Side-chain preferences of an antibody Fv designed against 6-carboxy-5,6,7,8-tetrahydropterin synthase

The starting design was an antibody Fv whose heavy chain (HC) and light chain (LC) loops sat against a largely helical surface of 6-carboxy-5,6,7,8-tetrahydropterin synthase. All structures and binding effects described here were computed, not measured.

Target sequence: MFRITKEFHFSASHQLKDLPADHQCARLHGHNYIVEVELAGEELNEHGFVRDYHELAPLKRYIDDSFDHRHLNDVLGHDMVTAERLAKHFYDWCKERLPETSAVRVSETAKTWAEYRPAVQP

Starting design: VH: QVQLVQSGAEVKKPGASVKVSCKAFGYISELSKTHWVRQAPGQGLEWVGWIKIYNGDTNYAQKFQGRVTMTRDTSISTAYMELSRLRSDDTAVYYCARDDVRWFSLPIWGQGTMVTVSS VL: DIQMTQSPSSVSASVGDRVTIACRASESIGIELNWYQQRPGKAPQLLIYAASRLQSGVPSRFSGSGSGTDFTLTINSLQPEDFATYYCQQNFSSPWTFGGGTKLEIK

Computed backbone of the complex, before any changes:
């Protein structure tokens, strides 16, 4: 199994409105998000790749057009835009375009990550 | 139900400018871009450029750089394309279209505006 | 700029036939390929996006396939209303180029 990853970055605000008012994340605040897309394959193409990295250019455009310098509650129409929900969102977006998509990870800080990786079922 | 309604046909002389409007009815995400595409009589489709509605950022095909200006007025849900220093080969139907924010396809088109440039 | 080459430029076919239209990109565009139908005197209408996804309201006799540089639009069981010009268009990178079009004539 071969795996490749590519990172994407954006800055955005959010507010986790369902948290108690005294919770740190219940207030409007911003993060420098990192989105890491993982592609996996059993075989390589004729050039020795799982997938050419430049084929992720549409994801960069999506992020730049719709997420960067935006308020995520408005972008996704949701009061609880957590890193977990972002990971699932970008996974679904990538999977629809790139069948090799195996996981997406999102970080709000360089120290913590949320991953969406669908369960493999028999 | 979403509709794009464009301004009426224009007849211009070479060297003049034309400004075509495109008004949106119904809900369209502000993240959607308005594209302009033209079609000369009997010819294919040619992309002119796009404008992002929410901030006014533009992207023009190199062929039109320096002659085209795209603007929008969000208070009336209207985008504009202005083409200056018109030539006879600018004679075309000019379409506006809104892209899909997820897929970048053009699912919604205006009816087109005929611009005729003749001496 | 990514050039989109359509073939054939025109095709004549009978009602009920299967018609295939090809589109080739000058470089890989992944699945960022759309198909439009334009009836005479009308604006283009989106048929297929993301190479193979059928737009809502489009009959299932239309299908798209391909990835990378080679793409195909197929019309199964051609109907009289399918008389139109068909355009492919890439949305991988600016400028958003169109193919030259394929005129479908029904005889």
């Amino acid at each position: 199994m071969f795996r490749i990853t590519k990172e994407f970055h954006f800055s955005a605000s959010h507010q986790l409105k369902d948290l108690p008012a005294d919770h740190q994340c219940a207030r409007l605040h911003g993060h420098n998000y990192i989105v890491e897309v993982e592609l996996a394959g059993e075989e390589l193409n004729e050039h020795g790749f799982v997938r050419d990295y430049h084929e992720l250019a549409p994801l960069k455009r999506y992020i730049d057009d719709s997420f960067d310098h935006r308020h995520l509650n408005d972008v996704l129409g949701h009061d609880m835009v957590t890193a977990e929900r972002l990971a699932k969102h970008f996974y679904d977006w990538c999977k629809e375009r790139l069948p090799e998509t195996s996981a997406v990870r999102v970080s709000e800080t360089a120290k913590t990550w949320a991953e969406y990786r669908p369960a493999v079922q028999p | 139900q979403v509709q794009l309604v464009q301004s009426g046909a224009e007849v211009k002389k070479p060297g003049a400018s034309v400004k075509v409007s495109c008004k949106a009815f119904g809900y369209i995400s502000e993240l959607s871009k308005t594209h302009w595409v033209r079609q000369a009589p009997g010819q294919g489709l040619e992309w002119v450029g796009w404008i992002k509605i929410y901030n006014g950022d533009t992207n023009y095909a190199q062929k039109f750089q320096g002659r085209v200006t795209m603007t929008r007025d969000t208070s009336i849900s209207t985008a504009y394309m202005e083409l200056s220093r018109l030539r006879s080969d600018d004679t075309a139907v000019y379409y506006c279209a809104r892209d899909d924010v997820r897929w970048f396809s053009l699912p919604i088109w205006g009816q087109g505006t005929m611009v005729t440039v003749s001496s | 700029d990514i050039q989109m080459t359509q073939s054939p430029s025109s095709v004549s076919a009978s009602v009920g036939d299967r018609v295939t239209i090809a589109c080739r990109a000058s470089e890989s565009i992944g699945i960022e390929l759309n198909w439009y139908q334009q009836r005479p005197g009308k604006a283009p209408q989106l048929l297929i996006y993301a190479a193979s996804r059928l737009q809502s309201g489009v009959p299932s006799r239309f299908s798209g396939s391909g990835s990378g540089t080679d793409f195909t639009l197929t019309i199964n069981s051609l109907q009289p209303e399918d008389f139109a010009t068909y355009y492919c268009q890439q949305n991988f990178s600016s400028p958003w180029t169109f193919g030259g079009g394929t005129k479908l004539e029904i005889k």

Numbering runs sequentially along each chain, without an antibody scheme. HC Arg102, Trp103 and Phe104 of CDR-H3 covered a patch formed by target Tyr62, Trp93, Glu96 and Arg97. HC Lys33 and Lys52 paired with target Asp65, while HC Glu30, Leu31 and Tyr54 met target Arg70. The LC reached target His54, Glu55, Pro58 and Arg61, as well as Glu96 and Arg97.

Following LC Asn91→Asp, predicted binding was enhanced. The CDR-L3 asparagine had only grazed target Arg61, whereas the aspartate hydrogen-bonded to it through its own main chain, and HC Phe104 also came to rest on that arginine. A nearby negative charge may have helped position the arginine. The mutation was carried forward.

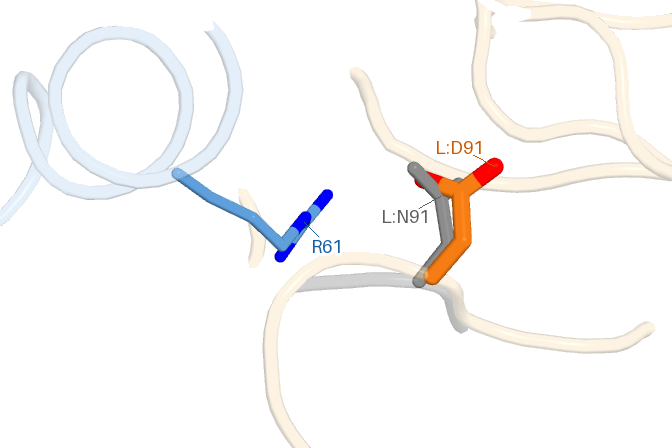
LC Asn91→Asp beside target Arg61, with the old side chain gray, the new one orange and target residues blue. In every panel, a dashed line is a polar contact in that particular model; the text follows the consensus of the predictions, so the two can differ.

LC Phe92→Trp was predicted to bind far more loosely than the best design so far. The CDR-L3 phenylalanine had lain against target His54, Glu55 and Pro58, its main chain bonded to Arg61. The variant could not be placed reliably, perhaps because the larger indole did not fit against this helix.

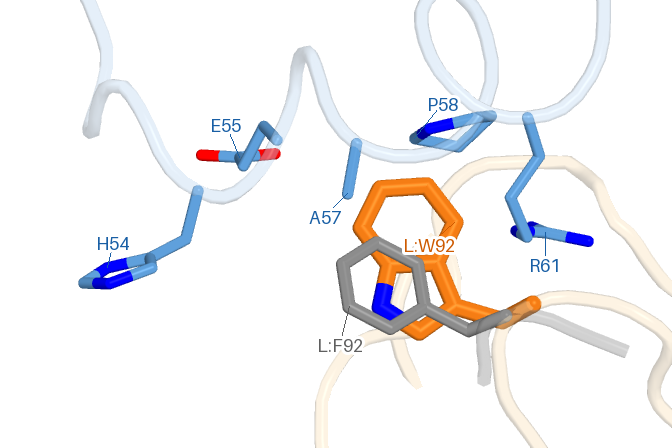
LC Phe92→Trp with target His54, Glu55, Pro58 and Arg61.

The computed affinity conferred by HC Leu31→His trailed that of the best design so far by a wide margin. This CDR-H1 leucine had rested on target Ser66 and Arg70. No dependable pose emerged with histidine, whose rigid ring may have suited the space poorly.

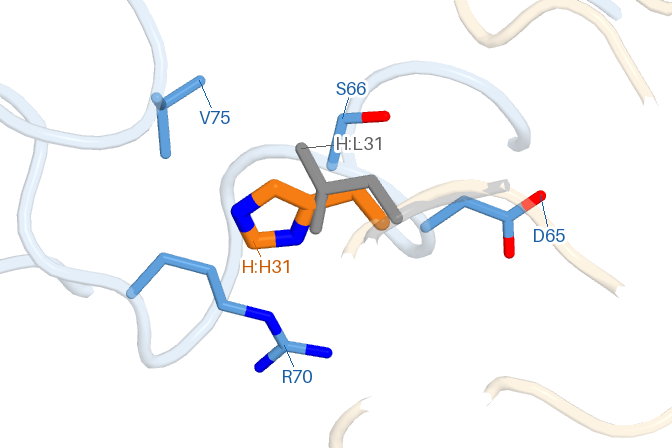
HC Leu31→His near target Ser66 and Arg70.

The HC Tyr54→Arg variant was expected to bind much less avidly. In the best design so far, this CDR-H2 tyrosine leaned on target Arg70 and hydrogen-bonded to the backbone of Asp65. The variant's placement was uncertain, but replacing a ring with a positive charge beside Arg70 plausibly traded packing for repulsion.

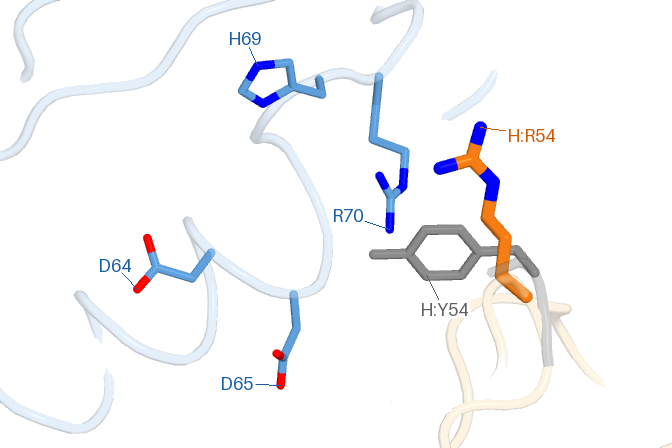
HC Tyr54→Arg near target Asp65 and Arg70.

The modelled interaction suffered greatly with HC Arg102→Asp. The arginine had formed a salt bridge with target Glu96, packed against Trp93 and bonded through its main chain to Trp93 and Arg97. No trustworthy complex was obtained with aspartate, which would offer little packing surface and bring a like charge toward Glu96.

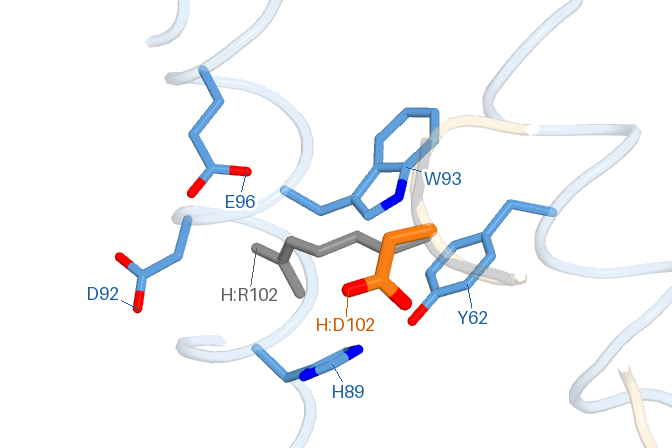
HC Arg102→Asp laid onto the earlier design's pose, near target Trp93 and Glu96.

Following HC Phe104→Ser, predicted binding was sharply reduced. The phenyl ring had nestled among target Arg61, Tyr62 and Trp93. The variant had no well-defined pose, and a small polar side chain presumably left this aromatic patch unfilled.

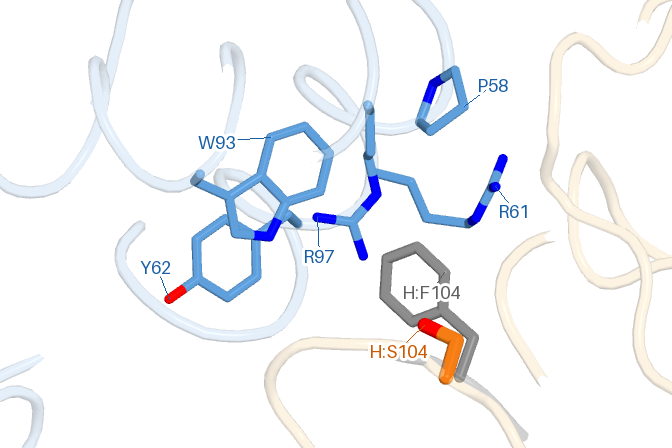
HC Phe104→Ser with target Arg61, Tyr62 and Trp93.

HC Arg102→Leu gave a binder predicted to be far looser than the best design so far, with no reliable placement. Leucine could not replace the salt bridge to target Glu96, and hydrophobic character alone was apparently insufficient beside Trp93.

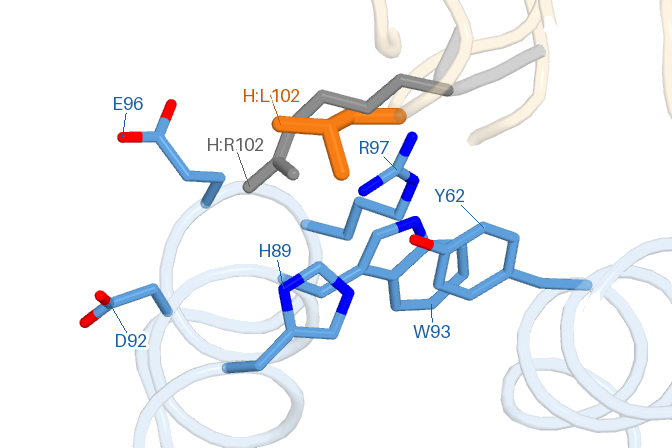
HC Arg102→Leu near target Trp93, Glu96 and Arg97.

The computed affinity conferred by HC Arg102→Tyr exceeded that of the best design so far. Tyrosine kept the main-chain bonds to target Trp93 and Arg97, packed against His89, Trp93 and Glu96, and hydrogen-bonded to Glu96 and the Trp93 backbone. HC Leu31 also gained contact with target Val75. The salt bridge to target Glu96 thus appeared dispensable. What arginine and tyrosine share, and aspartate and leucine lack, is a long reach with a flat, hydrogen-bond-donating end, which may be what the site required. The mutation was retained.

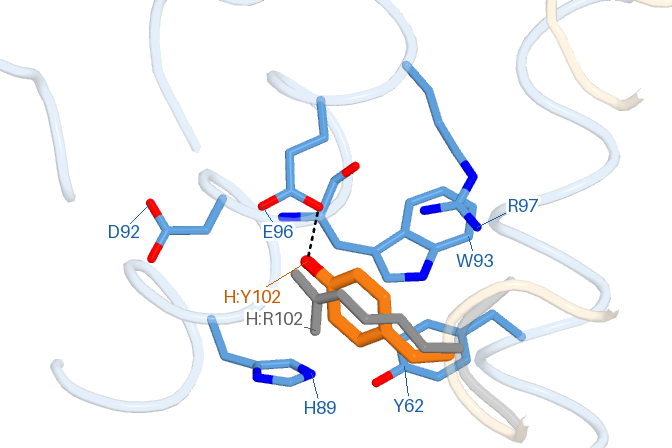
HC Arg102→Tyr with target His89, Trp93, Glu96 and Arg97.

The HC Leu31→Phe variant was expected to bind much less avidly. Phenylalanine kept leucine's contacts with target Arg70 and Val75 but lost Ser66. That loss hardly explained so large an effect, although the result with histidine also suggested a poor fit for rings here.

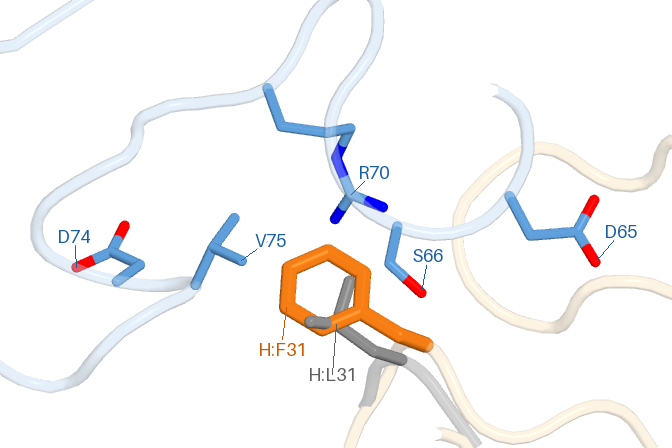
HC Leu31→Phe near target Ser66, Arg70 and Val75.

With HC Phe104→Leu, the modelled interaction suffered badly. In the best design so far, the phenylalanine was in contact with target Pro58, Arg61, Tyr62 and Trp93, whereas the variant found no convincing pose. Since serine had also fared poorly, the site appeared to need the size or flat face of an aromatic ring.

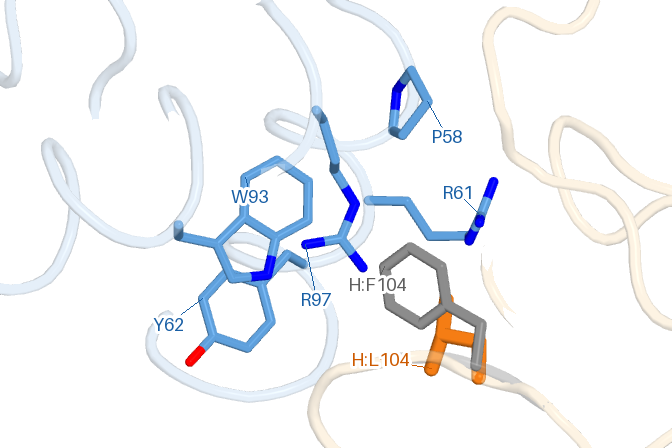
HC Phe104→Leu laid onto the earlier design's pose, near target Pro58, Arg61, Tyr62 and Trp93.

Following LC Glu32→Phe, predicted binding was enhanced. This CDR-L1 glutamate had touched target Pro58 and formed a salt bridge with Arg97. Phenylalanine packed against both and also reached Trp93. Covering this surface with a ring was probably worth more than the ion pair, whose partners must shed water to meet. The mutation was kept.

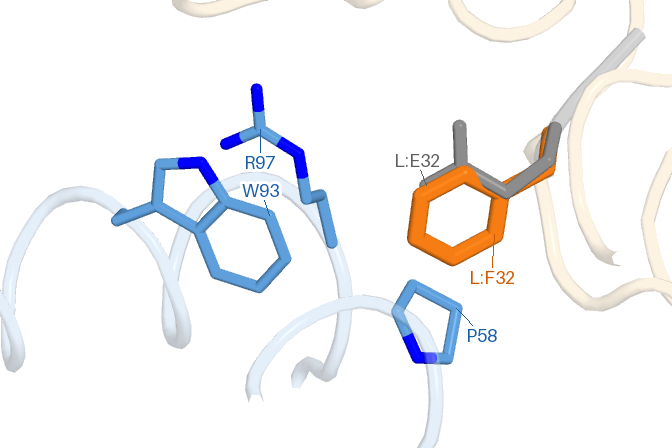
LC Glu32→Phe with target Pro58, Trp93 and Arg97.

HC Asp99→Glu/LC Ile31→Val was predicted to bind more tightly. HC residue 99, in CDR-H3, made no lasting target contact in either form, and LC Val31, in CDR-L1, rested on target Arg97 as isoleucine had. Elsewhere, HC Tyr102 reached target Tyr62 and LC Ser28 hydrogen-bonded to target Glu55, while HC Tyr54 lost its bond to the target Asp65 backbone and HC Lys33 approached the like-charged target Arg61. The interface may have shifted subtly, but neither mutation could be credited alone. Both were carried forward.

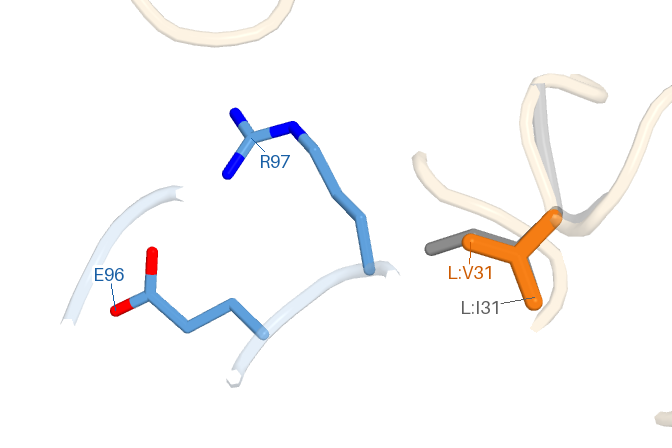
LC Ile31→Val near target Glu96 and Arg97.

The computed affinity conferred by LC Phe32→Glu trailed that of the best design so far. The reversion restored the salt bridge to target Arg97 and kept Pro58, but gave up packing against Trp93 and Arg97, supporting the preference for a ring.

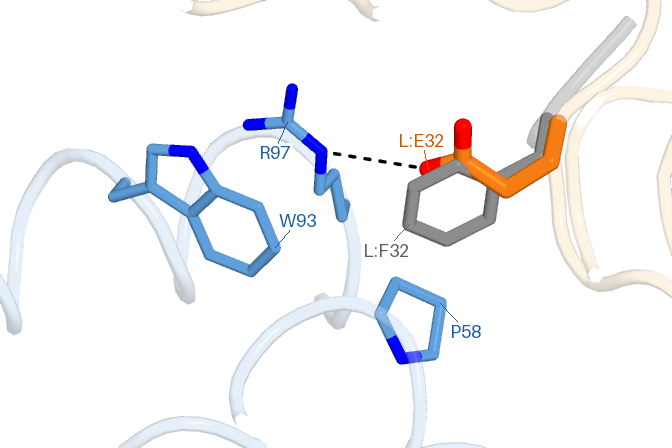
LC Phe32→Glu with target Pro58, Trp93 and Arg97.

The HC Tyr54→Trp variant was expected to bind about as well as the best design so far. Tryptophan preserved the contact with target Arg70 and added one with Asp65. Either aromatic residue seemed adequate where arginine had not been, and tyrosine stayed.

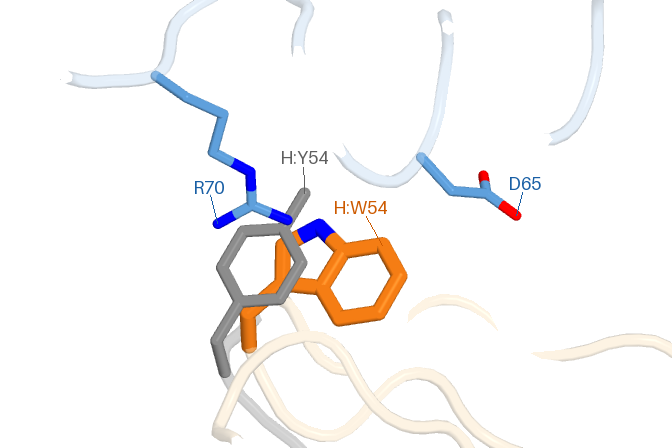
HC Tyr54→Trp near target Asp65 and Arg70.

With LC Val31→Trp/LC Phe32→Glu, the modelled interaction suffered greatly. Tryptophan extended beyond target Arg97 to Leu98 and Pro99, while glutamate again exchanged ring packing for the salt bridge. The pair fared worse than LC Phe32→Glu alone, suggesting that the bulky tryptophan carried a cost despite its added contacts.

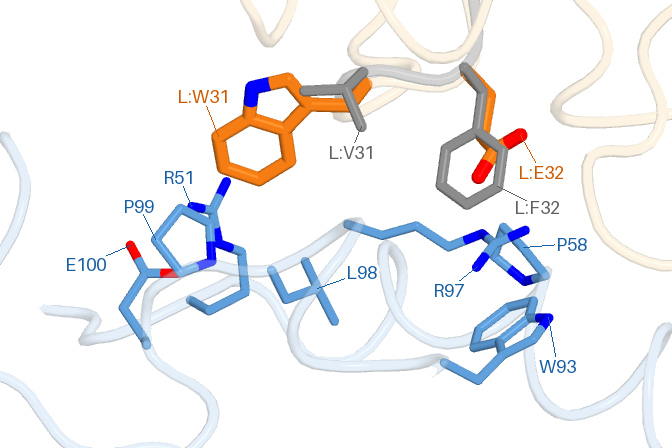
LC Val31→Trp/LC Phe32→Glu with target Pro58, Trp93, Arg97, Leu98 and Pro99.

Following HC Leu31→Asn, predicted binding was essentially unaltered. Asparagine kept the contact with target Ser66 and replaced packing against Arg70 with a hydrogen bond. HC Lys52 gained a bond to the target Asp65 backbone but drew near the positive Arg70. Asparagine resembles leucine in shape, so shape seemed to matter more than polarity. Leucine was retained.

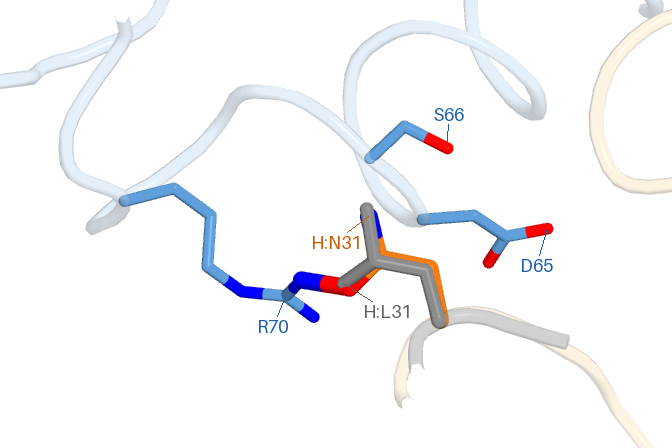
HC Leu31→Asn near target Asp65, Ser66 and Arg70.

The best design overall carried HC Asp99→Glu/Arg102→Tyr and LC Ile31→Val/Glu32→Phe/Asn91→Asp. It was predicted to bind far better than the starting design, through a confidently modelled interface.

Final design: VH: QVQLVQSGAEVKKPGASVKVSCKAFGYISELSKTHWVRQAPGQGLEWVGWIKIYNGDTNYAQKFQGRVTMTRDTSISTAYMELSRLRSDDTAVYYCAREDVYWFSLPIWGQGTMVTVSS VL: DIQMTQSPSSVSASVGDRVTIACRASESIGVFLNWYQQRPGKAPQLLIYAASRLQSGVPSRFSGSGSGTDFTLTINSLQPEDFATYYCQQDFSSPWTFGGGTKLEIK

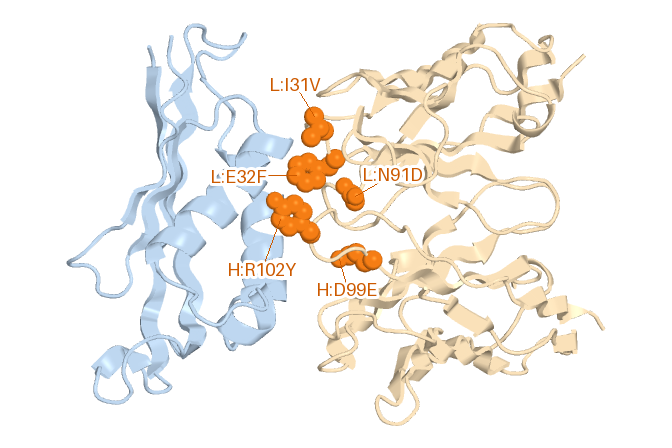
The final complex, with the target pale blue, the binder pale orange and side chains that differ from the start as orange spheres.

The predictions favored an aromatic cluster around target Trp93: phenylalanine at HC 104 and LC 32, and at HC 102 a tyrosine able both to pack and to hydrogen-bond with target Glu96. Near target Arg61 they favored aspartate at LC 91 and phenylalanine at LC 92, and beside target Arg70, an aromatic residue at HC 54 and a compact, ring-free one at HC 31. Glutamate at HC 99 and valine at LC 31 were supported only as a pair. The predictions disfavored aspartate or leucine at HC 102, loss of the ring at HC 104, arginine at HC 54, rings at HC 31, and tryptophan at LC 92 and probably LC 31. Around target Trp93, well-fitted rings outperformed the salt bridges they replaced, but additional contact did not in itself ensure better predicted binding.